# Substitutions in a minibinder against DNA protection during starvation protein

The target is DNA protection during starvation protein, from the Terrabacteria group.

Target sequence: MQKTNIDVKGILNKLVANHGVLYTKLHQHHWYVQGASFYTLHEKFEELFGSVDSNNDVIAERLIAIGGQPFSTLSEYLEHASIEEKPYTKKVSAEDMVASVVHDYRILRDELVEGIELTGEAGDDCTQDMLIGYKTEIDKNIWMLQAFLGQSPLEGE

Starting binder sequence: QTAKEEDDFLLRLLRRQLARIDASLRKLRRRKREDGSKATDRRIAELERRRAFVLRQIARIRARQ

Computed backbone of the complex, before any changes:
């Protein structure tokens, strides 16, 4: 019981860190994307970093509400996130940027699955409901981005 | 004590993630042998990078214990 409450706080804070890094990566893609799909992707990446920002605020505030302390600095995000970032030192194709976002969303999806399991074990219905809703949104984003790549939503699963 | 409990959680999380990555890699490597594609190659490379990252994180946590 107490260990599972610590585990719920831990997974929420892991999600906070990943959202912090992903927010920056989506800005990077938004600024650097080039090619025939520029207008579509420039707008799509902005839509996505807006939703990442909004979702992270909800996750961080739920963490506070259950007695946790969200990571709140760039150094904490980088230390704890599983989503990796690096500067563009070479041209990156629009296709590679979208594939990178799919990969990062699958990292989030896997951690949401962990969180749904952990909150169920803890009996934390409210946190679980929030995570289930976010997983539904992430799954939709993976489908749409995979469609851009000409792939079925579960290709590579 | 709380730092130790957090590290113990992270190790459990990372070990579960490693196991799922390895299961996915086994499935994708079978698929590559049967019907190789550029999309399958990309996914394998992504999971290999994530696997390497997870192993580095496990080692980092163990080194501070």
């Amino acid at each position: 019981m107490q260990k599972t409450n610590i585990d719920v706080k831990g997974i929420l804070n892991k999600l906070v860190a990943n959202h912090g890094v992903l927010y920056t990566k989506l800005h990077q893609h938004h600024w650097y994307v080039q090619g025939a799909s520029f207008y579509t992707l420039h707008e799509k990446f902005e839509e996505l970093f807006g939703s990442v920002d909004s979702n992270n605020d909800v996750i961080a505030e739920r963490l506070i509400a259950i007695g946790g302390q969200p990571f709140s600095t760039l150094s904490e995000y980088l230390e704890h996130a599983s989503i990796e970032e690096k500067p563009y030192t070479k041209k990156v194709s629009a296709e590679d940027m979208v594939a990178s976002v799919v990969h990062d969303y699958r990292i989030l999806r896997d951690e949401l699955v962990e969180g749904i399991e952990l909150t169920g074990e803890a009996g934390d219905d409210c946190t679980q409901d929030m995570l289930i809703g976010y997983k539904t949104e992430i799954d939709k984003n993976i489908w749409m981005l995979q469609a851009f790549l000409g792939q079925s939503p579960l290709e590579g699963e | 004590q709380t730092a130790k409990e957090e590290d113990d959680f992270l190790l459990r999380l990372l070990r579960r993630q490693l196991a799922r990555i390895d299961a996915s890699l086994r499935k994708l490597r079978r698929r590559k042998r049967e019907d190789g594609s550029k999309a399958t190659d990309r996914r394998i490379a992504e999971l290999e990078r994530r696997r390497a990252f997870v192993l580095r994180q496990i080692a980092r946590i163990r080194a501070r214990q």

All structures and binding outcomes here are computed predictions, not measurements.

## Round 1: E5L+F53Y

Glu5, in the binder's first helix, grazes target Ile6, while Phe53, in its second, rests against target Ala81, Ser82 and Glu84. The predicted affinity of E5L+F53Y is much lower than that of the starting design, which remains the incumbent. The variant has no reliable pose, and the effects of its substitutions cannot be separated.

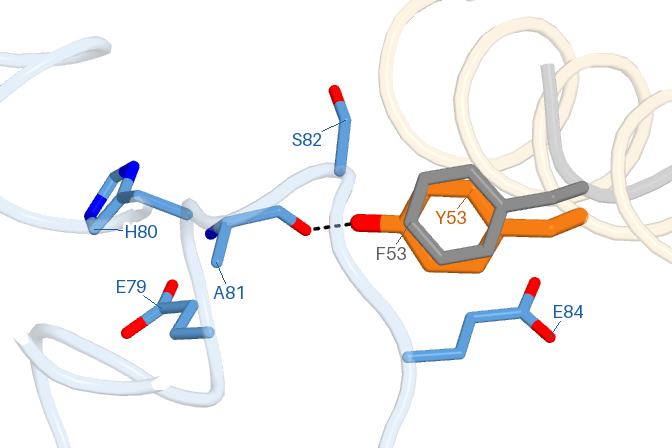
F53Y, with the old side chain gray, the new one orange, and target residues including Ala81, Ser82 and Glu84 blue. In every panel, a dashed line is a polar contact in that particular model; only those that persist from model to model count as bonds in the text.

## Round 2: E5L+R31L

E5L recurs beside target Ile6, now with a substitution at first-helix Arg31, which brushes target Glu155 and Gly156. Modelled with the target, the variant seems a weaker binder than the incumbent. Its placement is uncertain. E5L is common to both losses, which casts suspicion on it without isolating it.

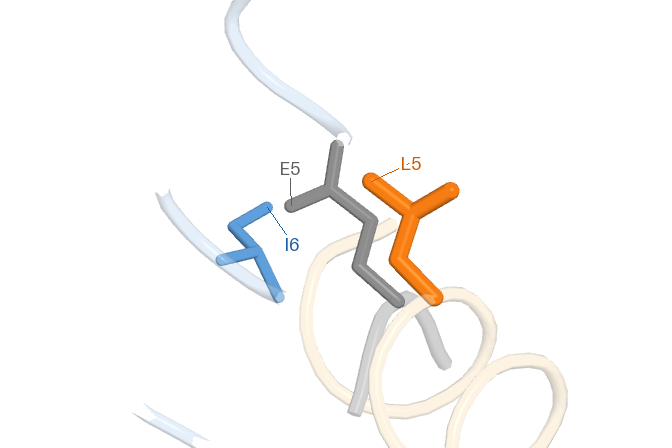
E5L beside target Ile6.

## Round 3: R31L+R43Y

R31L is now paired with replacement of second-helix Arg43, which hydrogen-bonds to target His103 and the Gly156 backbone but lies near the target's like-charged Arg106 and Arg109. The variant roughly ties on predicted affinity, and the incumbent stays.

Binder Leu31 makes no lasting contact, while Tyr43 hydrogen-bonds to target Gln146 and lies against Glu155 and Gly156. Binder Arg42 leaves target Ala99. Relief of repulsion may offset the contacts given up.

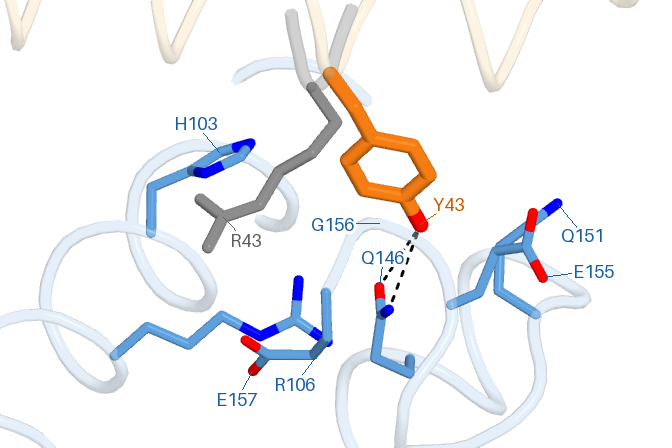
R43Y among target His103, Arg106, Gln146, Glu155 and Gly156.

## Round 4: R42K

Binder Arg42, in the second helix, forms salt bridges with target Glu95 and Asp96 and touches Ala99. R42K is expected to make binding far inferior to the incumbent's. No dependable pose emerges. Since lysine keeps the charge, arginine's reach or its broad guanidinium group probably matters.

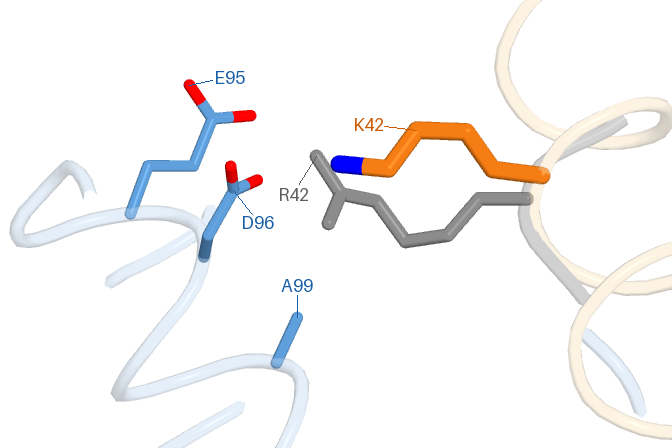
R42K laid onto the earlier design's pose, near target Glu95, Asp96 and Ala99.

## Round 5: R50Y

Binder Arg50, in the second helix, lies against target His103 and Ile107 and pairs with Asp110. For R50Y, the computed binding verdict is strongly favorable, and the variant becomes the incumbent.

Tyr50 keeps the packing without the salt bridge. Elsewhere, binder Arg20 meets target Asp110, binder Arg60 hydrogen-bonds to the target's Glu79 backbone, and binder Phe53 leaves target Ala81. A rigid aromatic ring plausibly covers the histidine and isoleucine better than a flexible, charged chain.

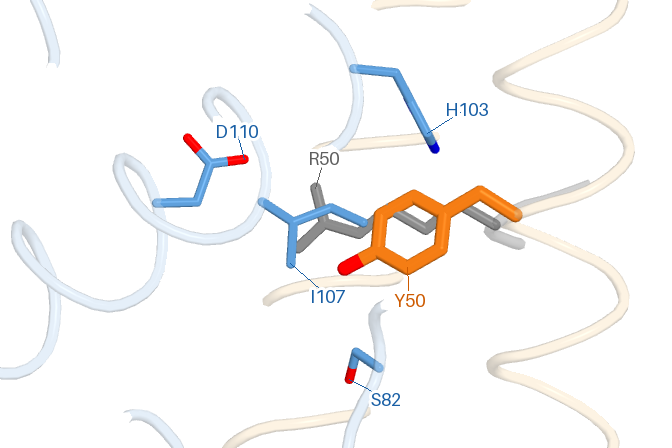
R50Y with target Ser82, His103, Ile107 and Asp110.

## Round 6: E46N

Binder Glu46, in the second helix, only skims target Ala99, Ser100 and His103. In the prediction, E46N looks like a large step backward. The variant cannot be placed reliably, and such light original contacts do not explain the loss.

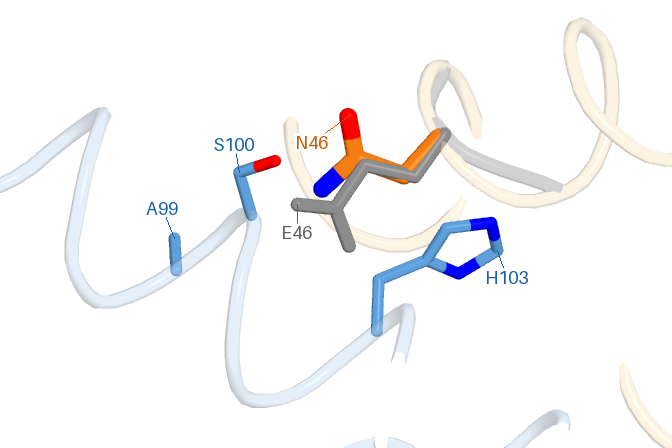
E46N laid onto the earlier design's pose, near target Ala99, Ser100 and His103.

## Round 7: L13V+L28M

In the binder's first helix, Leu13 nestles against target Ile11, Lys14 and Glu114, and Leu28 against target Gly156. The predicted affinity of L13V+L28M is much lower than the incumbent's.

Met28 preserves its contact, but Val13 retains only target Lys14. New hydrogen bonds from binder Gln17 to target Ser82 and Glu111 apparently fail to compensate. Valine, shorter and less suited to helices, is the likelier cause, though it is not tested alone.

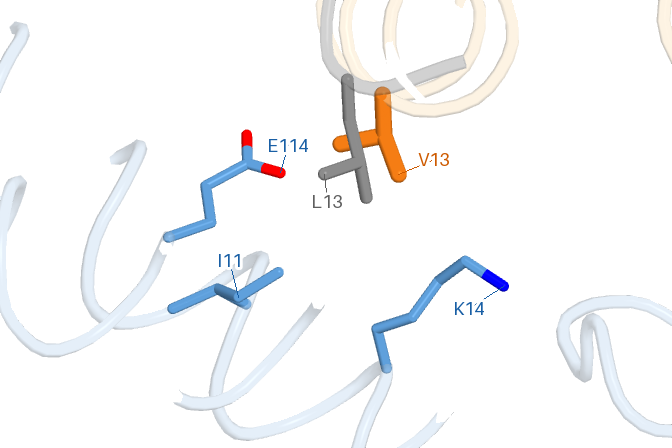
L13V with target Ile11, Lys14 and Glu114.

## Round 8: R20Q+R56K

The binder's first-helix Arg20 touches target Asp110 and forms a salt bridge with Glu114, while its second-helix Arg56 pairs with target Glu84. Modelled in complex, R20Q+R56K seems a much weaker binder. Its pose is unresolved. Lost charge at position 20, shorter reach at 56, or both could be responsible.

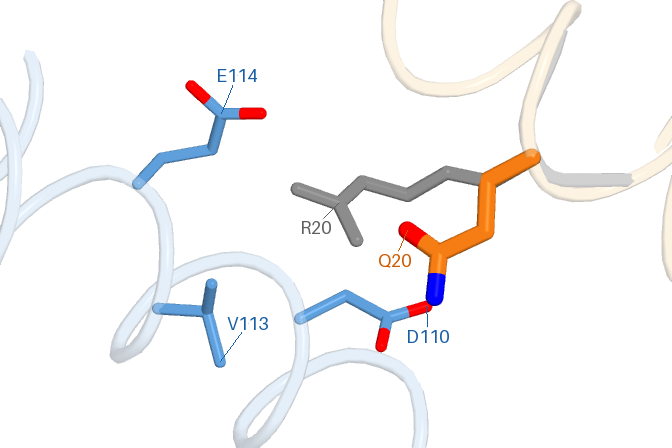
R20Q laid onto the earlier design's pose, near target Asp110, Val113 and Glu114.

## Round 9: E5D+R20E

These substitutions shorten binder Glu5, at the edge of target Ile6, and reverse the charge of binder Arg20, beside target Asp110 and Glu114. Against the incumbent, the variant loses heavily on predicted affinity. No trustworthy pose results. Glu20 would likely repel those acidic neighbors, although E5D may contribute.

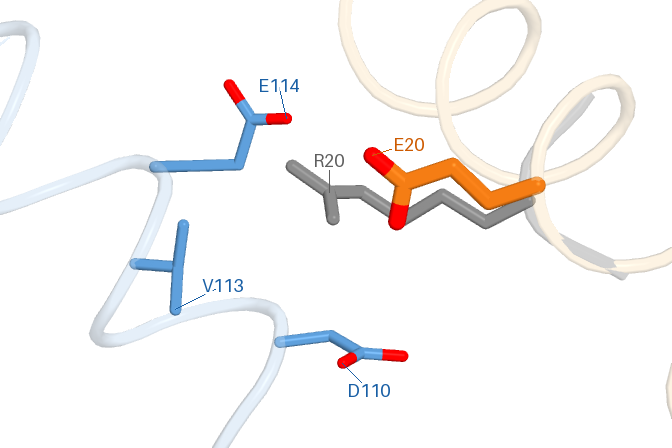
R20E laid onto the earlier design's pose, near target Asp110, Val113 and Glu114.

## Round 10: R42I+L47S

In the incumbent's second helix, Arg42 pairs with target Asp96, and Leu47 grazes target His103. R42I+L47S is predicted to make binding far inferior. The variant's contacts are uncertain, but isoleucine cannot keep the salt bridge, and serine may destabilize the helix.

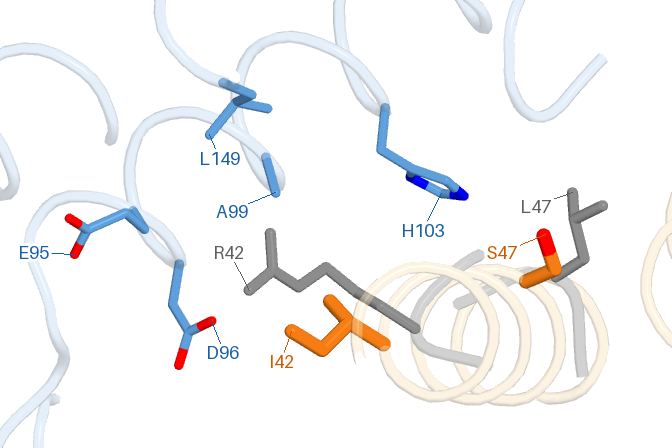
R42I+L47S with target Glu95, Asp96, Ala99, His103 and Leu149.

## Round 11: F9I+F53I

The binder's first-helix Phe9 covers target Asp7, Gly10, Ile11 and Leu118, while its Phe53 covers target Ser82 and Glu84. For F9I+F53I, the computed binding verdict is strongly unfavorable.

Ile9 reaches only target Ile6, and Ile53 only target Glu84. Among other shifts, binder Arg56 and Arg60 lose their salt bridges, while binder Arg49 gains one with target Glu84. Isoleucine probably cannot replace the broad ring at one or both sites.

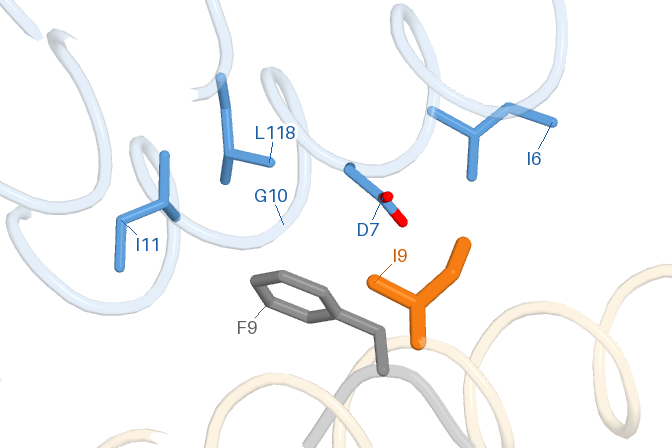
F9I with target Ile6, Asp7, Gly10, Ile11 and Leu118.

## Round 12: L13K+R60K

Binder Leu13 sits against target Ile11, Lys14 and Glu114, and second-helix Arg60 engages both the side chain and backbone of target Glu79. As modelled, L13K+R60K looks like a major setback. No convincing pose is found. Lys13 would put a charge against the target's nonpolar Ile11 and positive Lys14, a plausible but unisolated cause.

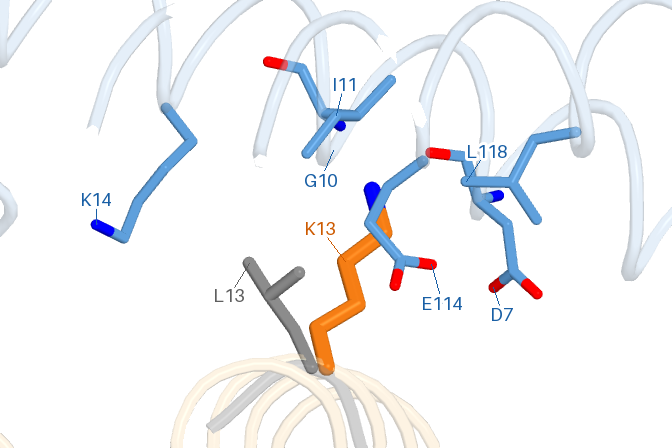
L13K laid onto the earlier design's pose, near target Ile11, Lys14 and Glu114.

## Round 13: E5W

Binder Glu5, in slight contact with target Ile6, becomes tryptophan. Predicted affinity is lower than the incumbent's. Trp5 does settle against Ile6, so the contacts leave the decline unexplained.

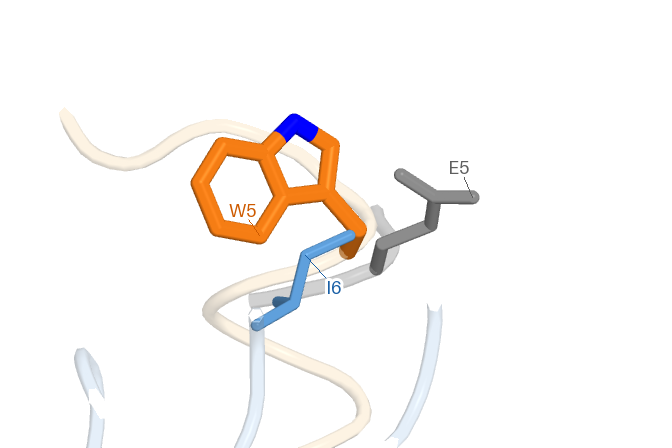
E5W beside target Ile6.

## Round 14: L10F+R49S

Neither the binder's first-helix Leu10 nor its second-helix Arg49 touches the target consistently. Modelled in complex, L10F+R49S seems a stronger binder, and both substitutions join R50Y in the incumbent.

Phe10 reaches target Gly10, Lys14, Phe71 and His80, whereas Ser49 merely brushes target Lys86. Binder Tyr50 gains a hydrogen bond to the target's Ser82 backbone, and binder Arg60 loses its bonds to target Glu79. The larger ring probably fills unused space, though R49S may share the credit.

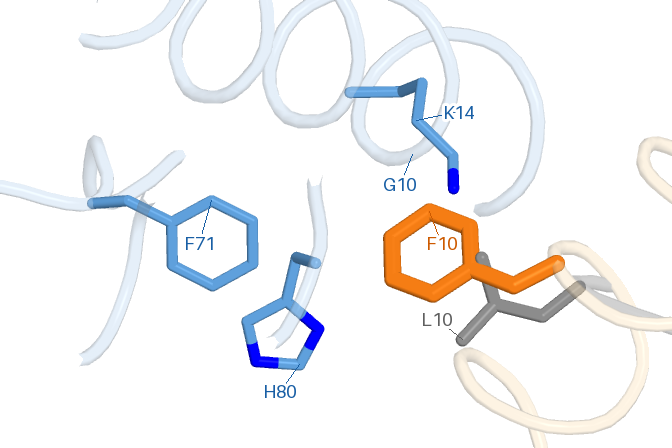
L10F with target Gly10, Lys14, Phe71 and His80.

## Round 15: K27R+E46L

The binder's first-helix Lys27 skims target Glu157, and its Glu46 now rests on target His103. Against the incumbent, K27R+E46L loses on predicted affinity.

Arg27 hydrogen-bonds to the target's Glu157 backbone, Leu46 touches target Ala99 and His103, and further contacts appear elsewhere. These gains do not explain the result. Together with E46N, it hints that glutamate's charge is useful at position 46.

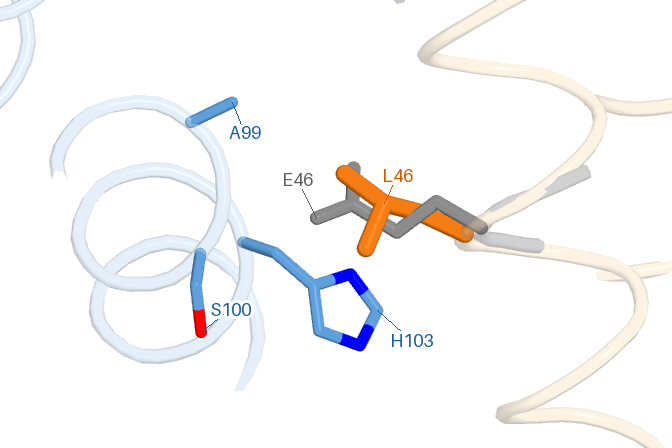
E46L with target Ala99, Ser100 and His103.

## Round 16: E6T+R60K

The binder's first-helix Glu6 grazes target Asn13 and Phe71, and its Arg60 now only brushes target Leu78 and Glu79. E6T+R60K is expected to make binding superior, and both substitutions enter the incumbent.

Thr6 has no persistent contact, while Lys60 lies against target Glu79 and restores the salt bridge. That pairing may help, although E6T could too. Lysine's acceptance here also points toward L13K as the problem in round 12.

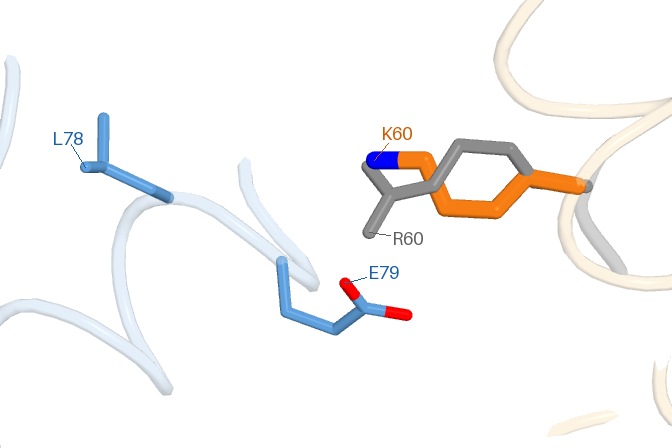
R60K with target Leu78 and Glu79.

## Round 17: R31F+R42E

Binder Arg31 lightly touches target Gly156, and binder Arg42 pairs with target Asp96. For R31F+R42E, the computed binding verdict is strongly unfavorable. Neither new residue holds a target contact. Loss of Arg42 is the likelier cause, in keeping with rounds 4 and 10, and glutamate may add repulsion.

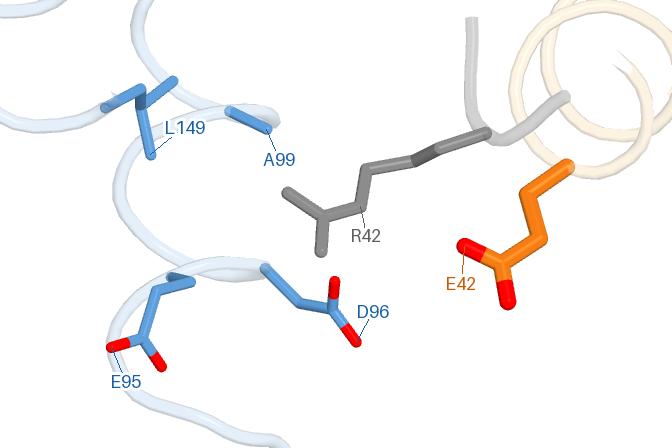
R42E with target Glu95, Asp96, Ala99 and Leu149.

## The resulting design

The best design carries E6T+L10F+R49S+R50Y+R60K. It is predicted to bind far better than the starting design, with a confidently modelled interface.

Final binder sequence: QTAKETDDFFLRLLRRQLARIDASLRKLRRRKREDGSKATDRRIAELESYRAFVLRQIAKIRARQ

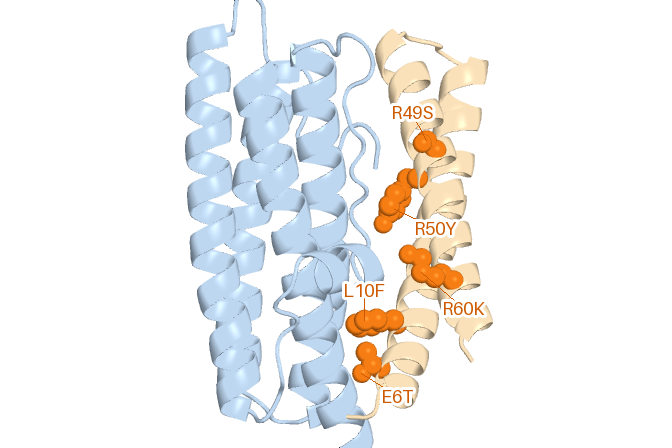
The final complex, with the target pale blue, the binder pale orange, and side chains that differ from the start as orange spheres.

## What the target wants from a binder

The predictions favor large packing residues on both binder helices. Phe9, Phe10 and Leu13 cover the surface around target Gly10, Ile11 and Lys14. Binder Tyr50, the only substitution shown to help by itself, covers target His103 and Ile107, and binder Phe53 lies along target Ser82 to Glu84.

Around this core, they favor positive side chains facing target acids: Arg12 at Asp7, Arg16 and Arg20 at Glu114, Arg42 at Asp96, Arg56 at Glu84, and Lys60 and Arg64 at Glu79. The evidence is firmest for Arg42, where even lysine falls short. Arg12, Arg16 and Arg64 are supported only by their modelled contacts.

The predictions also favor keeping binder Glu5 and Glu46, despite their modest contacts. Paired substitutions argue, less directly, against shortening or charging binder Leu13, removing the positive charge at position 20, or trading the rings at 9 and 53 for isoleucine. Added contact alone does not ensure better predicted binding.